The target is the replication/maintenance protein RepL from Streptomyces.

Target sequence: MATSTAFIGGAYSMDSTAFLLWAAQRYAAPDERFVAVVLLALIGSQEIGGHITRTQQELGQHLGYSRAHVAWAMALLMEDGVLRRVRRGVYQLVPSAVLRGGVRPSDSATPRELARRAARVHQLDLLKEILDDEDAPEAFRAMAQVDARLPDGPRRMPGHGEARA

Starting minibinder sequence: MSKEKRVALLSKLSPEQKEIFFLYQVRYIRGLEDPEAKSRGIDLIMAFSDIIDAEGDEERLQKLYEDYYDAMMLFEAAVKRAR

Structure prediction before any mutation:
């Protein structure tokens, strides 16, 4: 059915209202408010399946942001589980199935969660080698301590954790 | 450990491990309050993202790892100044 003329520009996005409320609260702080703007641009420019075809530079030109601002916003969205790198240079908004927190996700650990579990074992061995070097940058050691305190990914979105304003 | 050894260790990480380390860096930098340290941190993760995106391009990767370590040195200095 081709003509969805009720919408500006003819196209639309279906989004969870719980996700939108969570995102508004998550990025409300003045220093992260631009992340919400980038998120809207990603949602508005996504292809079928949530794939992002615009480059960070193109998004920055559209929004009046530097490439660095767009890159940082996308990194924060990835850390929060909203966006994922599907393969090198290719990004995708996480499907609404991840946002269906009211459905049991027990048989559906996200690919990122599974990768995090596996990499945690291997990464810890390599990080210990780096960290045992007294000449290693202090930042590497601090980053490892942040990892030891991080909550698991299901707590980043409604239905999986804490952000239920 | 020398810079050469650190580059060698990072280059042994699988693509999946690089993604995890990318996220660890983002999480750490997100918690910083000092604007200069945060700005240097953003440069750092952009440099690391370029490494991830250049997988398989060995000629480009050599320079990208050098750029990453330059960014790391600037980042560490900014974090120390913010203390």

All structures here are predicted, and every shift in binding is computed from them rather than measured.

The first mutant carries F75N, in the binder's fourth helix, where phenylalanine rests against target A139 and M143. The change is expected to hurt binding, so the starting design remains the parent, the best design so far. No reliable bound arrangement emerges, probably because a small, polar asparagine covers this nonpolar patch poorly.

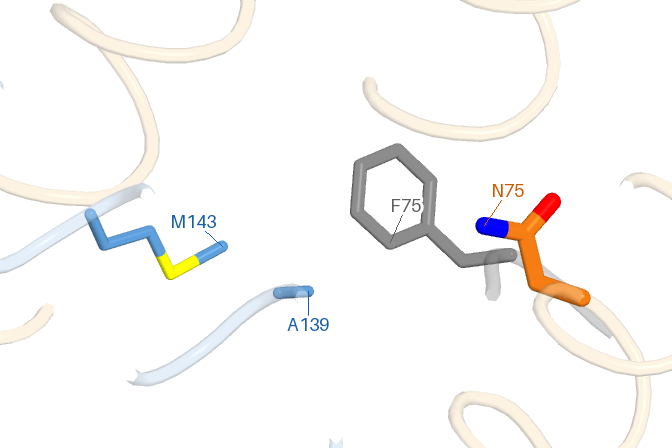
F75N is laid onto the parent's pose near target A139 and M143, with the old side chain gray, the new one orange and target residues blue. In every panel, a dashed line is a polar contact in that particular model; some don't hold up in repeat predictions, and the text doesn't count them.

Next come R6V and R27N together. In helix 1, binder R6 forms a salt bridge with target D133 and a hydrogen bond to the D135 backbone. In helix 2, binder R27 pairs with target E79 and touches V146. The combination is expected to hurt. The mutant cannot be placed with confidence; lost charge pairing is a plausible cause, but neither change can be blamed alone.

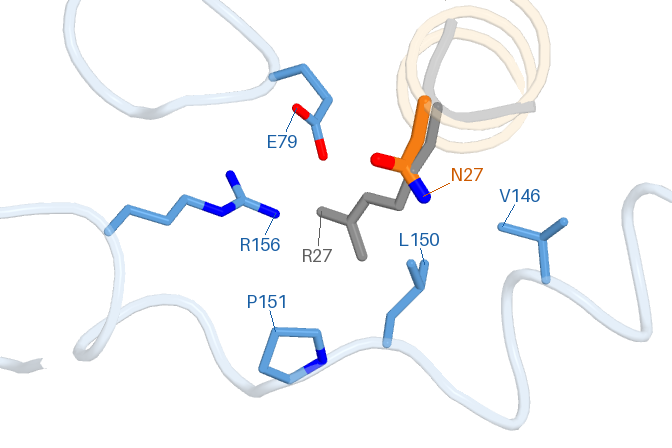
R27N is overlaid on the parent's pose near target E79, V146 and L150.

V26T alters a helix 2 valine nestled among target W72, A75, L76 and E79. This too is expected to hurt, and the binding geometry becomes uncertain. Threonine has nearly valine's shape, which suggests that the trouble is a hydroxyl in a largely nonpolar pocket.

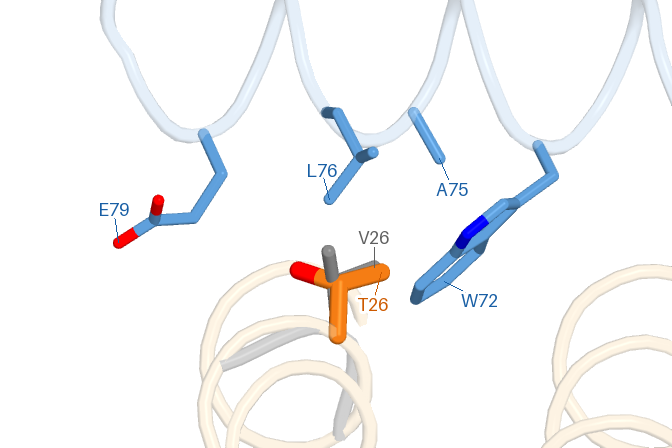
V26T is shown in the parent's pose among target W72, A75, L76 and E79.

Another mutant combines R30G and I52D. Binder R30, in helix 2, forms salt bridges with target E32, E79 and D80, while binder I52, in helix 3, leans on target R85. Together the changes are expected to hurt, leaving no dependable pose. Glycine gives up the salt bridges and may loosen the helix, though its effect cannot be separated from the aspartate's.

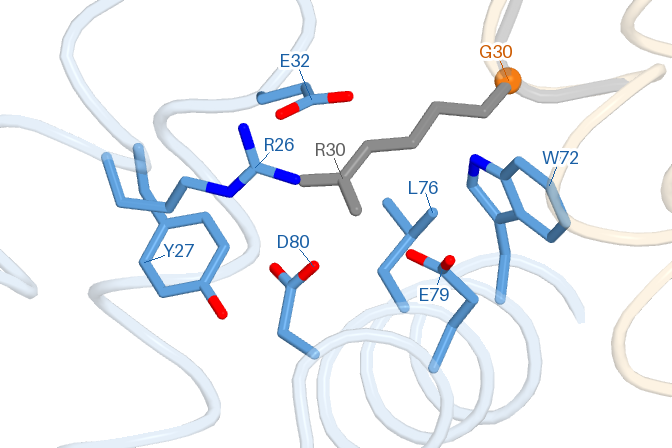
R30G is laid onto the parent's pose beside target E32, E79 and D80.

G56Q replaces a binder loop glycine that only grazes target R88. It is expected to help, and this mutant becomes the parent. The glutamine also scarcely reaches the target. Elsewhere, binder M46 meets target R67 and binder D53 gains contacts with target G89 and Y91, while binder E55 loses its backbone hydrogen bond to target R88. Any benefit therefore seems indirect, perhaps from a resettled loop.

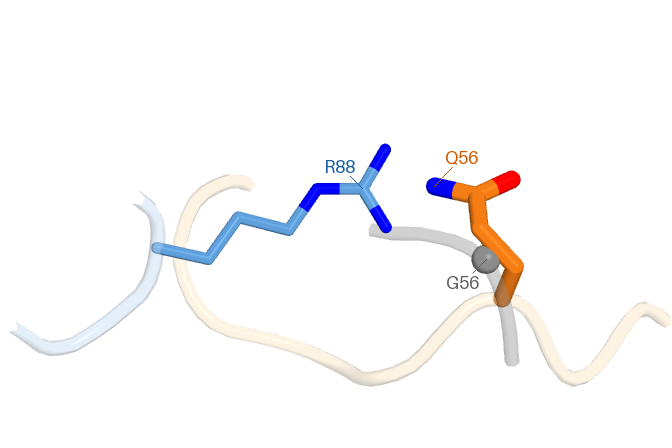
G56Q is shown beside target R88.

Y24K changes a helix 2 tyrosine lying against target L124, L127 and A148. Lysine is expected to help and is carried forward. It keeps the L127 and A148 contacts, forms a salt bridge with target D125, and hydrogen-bonds to the backbone of target A144 and V146. Its carbon chain probably preserves packing while its flexible, charged tip reaches carbonyl oxygens. Binder E16 and E19 also gain contact with target L150.

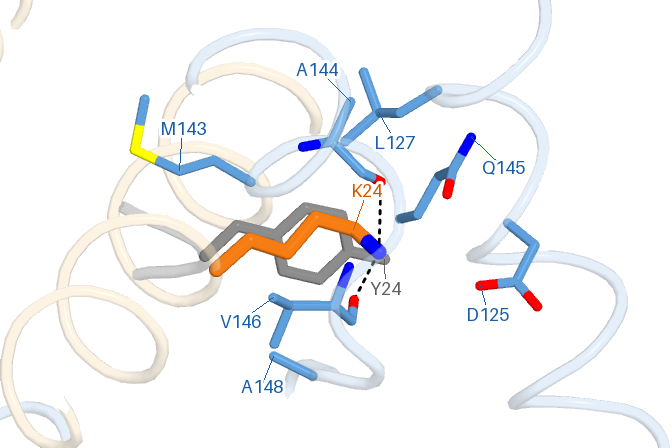
Y24K is shown with target D125, L127, A144, V146 and A148.

In helix 3, D53N replaces an aspartate that pairs with target R85 and hydrogen-bonds to target Y91 and the G89 backbone. The change is expected to hurt badly. Asparagine hydrogen-bonds to the same residues but cannot form the salt bridge, so in this parent the negative charge near target R85 appears important.

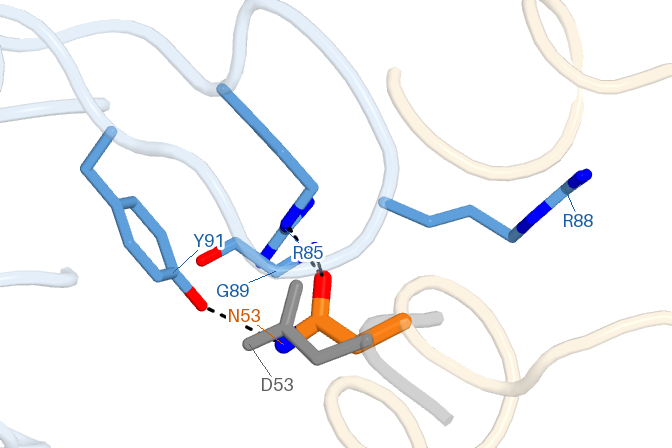
D53N is shown with target R85, G89 and Y91.

K24W replaces the binder lysine that reaches target D125 and the backbone of A144 and V146. Tryptophan is expected to hurt a great deal. It lies against target L124, L127 and A144, but the polar bonds vanish, and binder E16 and E19 lose target L150. Aromatic bulk seems a poor substitute for the lysine's charged tip.

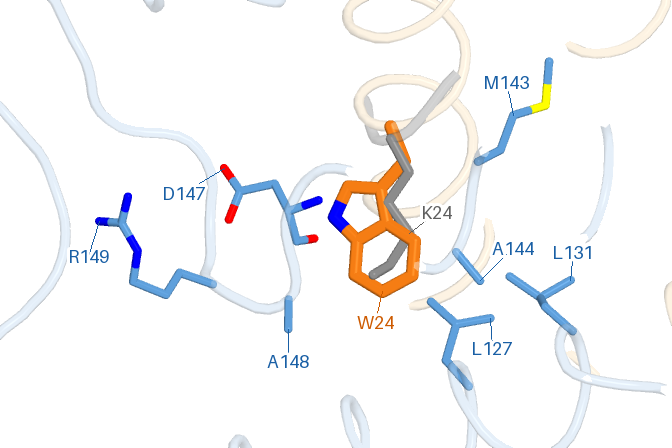
K24W is shown near target L127, A144 and A148.

R30K swaps the binder arginine shared by target E32, E79 and D80 for another positive residue. The swap is expected to hurt. Lysine still touches target W72 and L76, but of the salt bridges it keeps only the one to E79. Arginine's broad guanidinium group is probably better at spanning several acids.

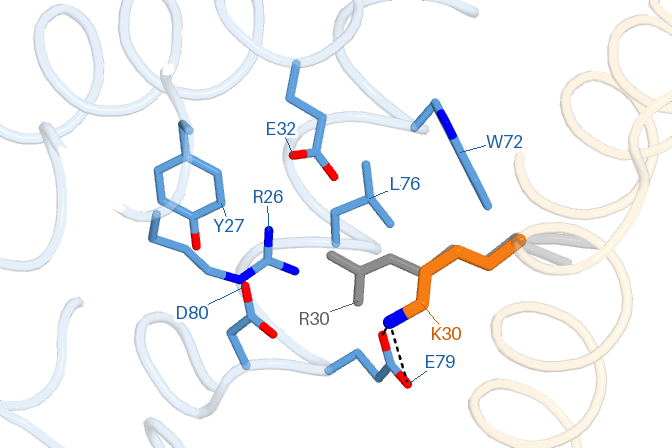
R30K is shown with target E32, W72, L76, E79 and D80.

R30Y puts an aromatic ring at the same binder position, facing the same acidic cluster. It is expected to hurt severely, and no trustworthy complex results. Tyrosine cannot form salt bridges, which supports the inference that this site needs arginine's charge as well as its shape.

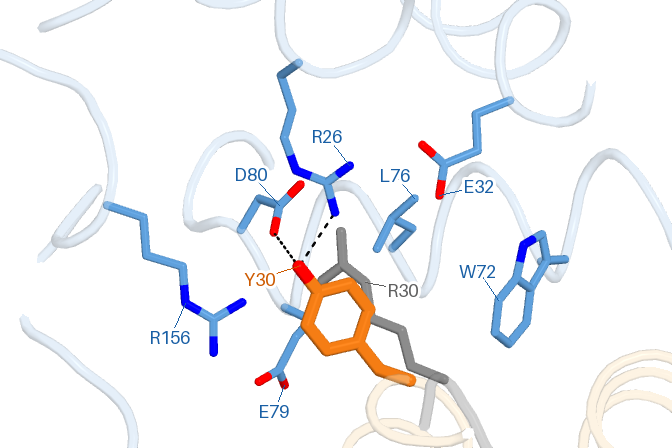
R30Y is shown near target E32, E79 and D80.

M1Y changes the binder's N-terminal methionine, which touches target D133. This change is expected to hurt greatly. The binder's placement becomes uncertain, and the methionine's modest contact does not explain so large an effect.

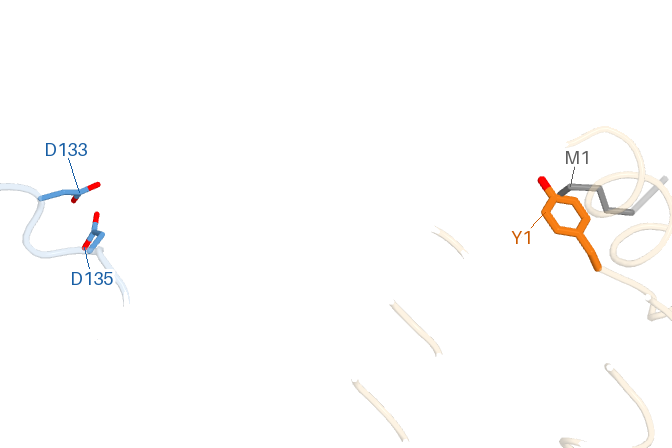
M1Y is shown beside target D133 and D135.

D53Y returns to the binder aspartate that engages target R85, G89 and Y91. Tyrosine is expected to hurt badly, with no convincing bound arrangement. Like asparagine, it removes a negative charge this parent seems to need, and its ring may also crowd the site.

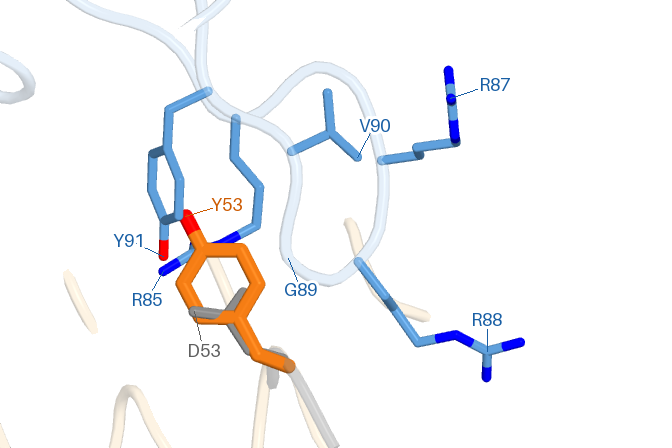
D53Y is overlaid on the parent's pose near target R85, G89 and Y91.

K38F replaces a helix 3 lysine that only brushes target W72. The substitution is expected to hurt considerably, and the model cannot settle on a pose. The contacts offer no clear reason.

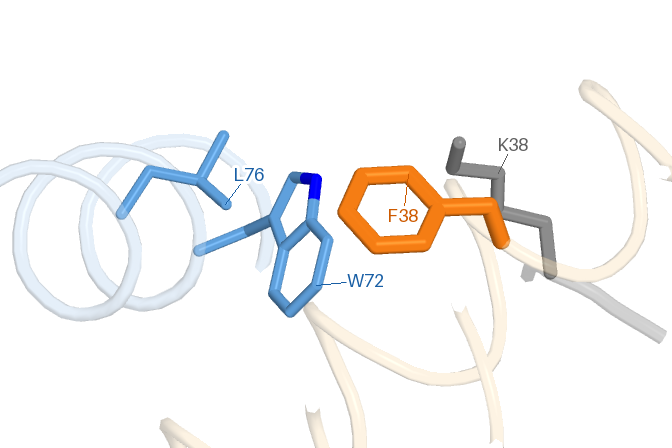
K38F is laid onto the parent's pose near target W72 and L76.

S49D changes a helix 3 serine that hydrogen-bonds to target R85 and Y91. Aspartate is expected to help, and it joins G56Q and Y24K in the parent. It forms a salt bridge with target R85, while the backbone of binder A54 gains a hydrogen bond to target R88. A charged partner probably suits that arginine at position 85 better than a neutral hydroxyl does.

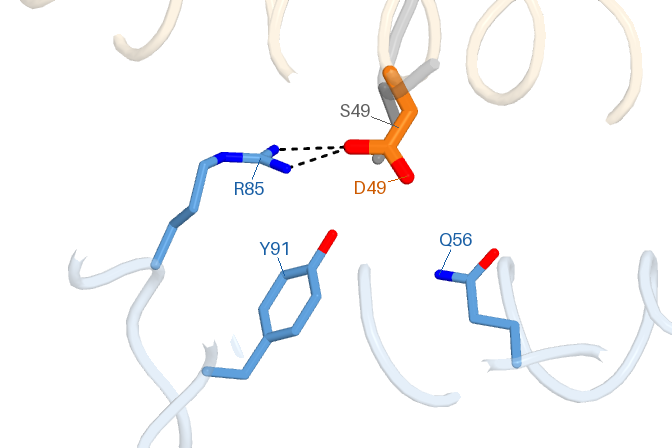
S49D is shown with target Q56, R85 and Y91.

In helix 2, E19W replaces a glutamate that pairs with target R85 and touches L150. It is expected to hurt sharply. Tryptophan touches both residues, but the salt bridge is gone and binder E16 loses target L150. Packing alone apparently cannot replace the charge pair.

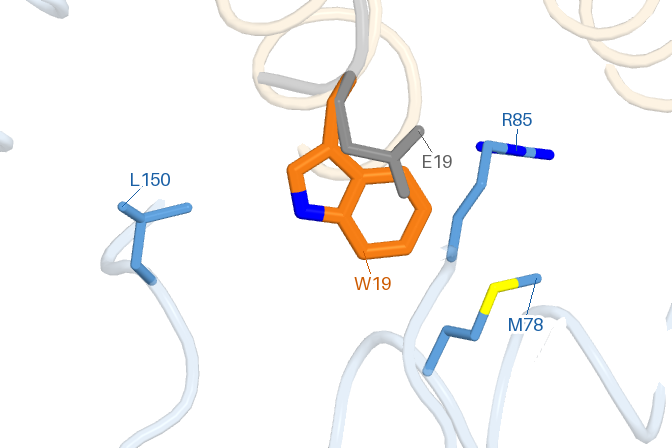
E19W is shown with target M78, R85 and L150.

R27Y changes the binder arginine that pairs with target E79, touches V146 and hydrogen-bonds to the D147 backbone, near the positive target R155. The change is expected to hurt severely. No reliable pose remains, suggesting that the lost polar bonds outweigh any relief from charge repulsion.

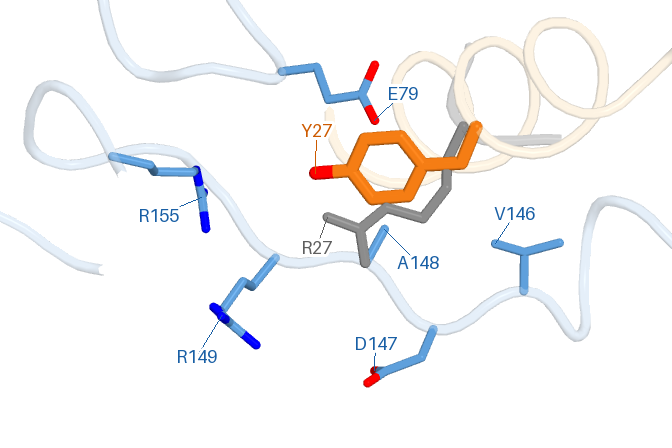
R27Y is shown near target E79, V146, D147 and R155.

K24E reverses the charge of the binder lysine, which in the current parent touches target L127 and A148 and bonds to the backbone of A144 and V146. The reversal is expected to hurt. Glutamate makes no lasting target contact, and other binder residues lose contacts with target F140 and L150. A carboxylate cannot donate hydrogen bonds to backbone carbonyls, which likely explains the preference for lysine.

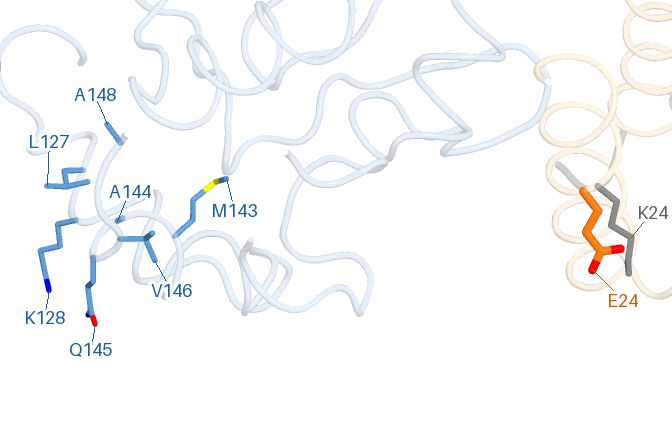
K24E is shown near target L127, A144, V146 and A148.

The next mutant pairs D53N with E76D. Binder D53 still engages target R85, G89 and Y91. Binder E76, in helix 4, touches target P137 and hydrogen-bonds to the backbone of E138 and A139, close to the negative side chain of E138. The pair is expected to help, and both changes are kept. Binder N53 hydrogen-bonds to the aspartate's former partners, and the shorter D76 retains the backbone bonds without the close approach of like charges. Binder K80 also gains contact with target E138. Reduced repulsion may contribute, and binder D49 may now supply the charge that D53N removed in the earlier parent. Neither change is tested alone in this background, so neither gets the credit.

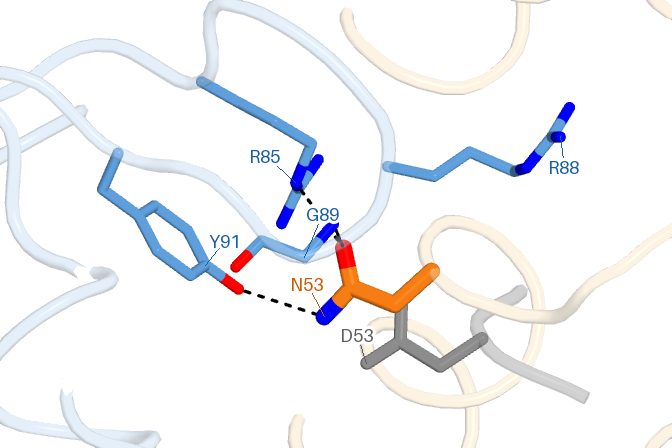
D53N is shown beside target R85, R88, G89 and Y91.

This mutant is the best overall. It carries Y24K, S49D, D53N, G56Q and E76D, and is predicted to bind far better than the starting design.

Final sequence: MSKEKRVALLSKLSPEQKEIFFLKQVRYIRGLEDPEAKSRGIDLIMAFDDIINAEQDEERLQKLYEDYYDAMMLFDAAVKRAR

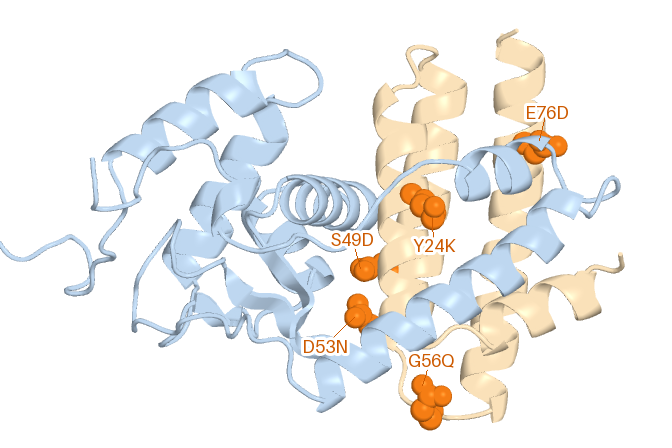
The whole final complex is shown with the target pale blue, the binder pale orange and side chains that differ from the start as orange spheres.

The predictions favor a binder with nonpolar contacts flanked by well-matched charges. Binder V26 suits the pocket by target W72 and A75, and binder F75 suits target A139 and M143. Along helix 2, they favor arginines at binder positions 27 and 30 for the acidic patch around target E79, and lysine at 24 for the backbone of target A144 and V146.

Target R85 is best served by acidic partners, here binder E19 and D49, with a small hydrogen-bonding residue at binder position 53. Asparagine there is favored only in the company of binder D49 and D76, the latter bonding to the backbone of target E138 and A139. Glutamine is preferred to glycine at binder position 56, apparently indirectly.

The predictions disfavor polar replacements at binder positions 26 and 75, an acid at 24, and even lysine at 30. They also warn against adding bulk at the expense of polar bonds: the aromatic replacements tried at binder positions 19, 24, 27, 30 and 53 are all expected to hurt greatly, as are those at the lightly engaged positions 1 and 38.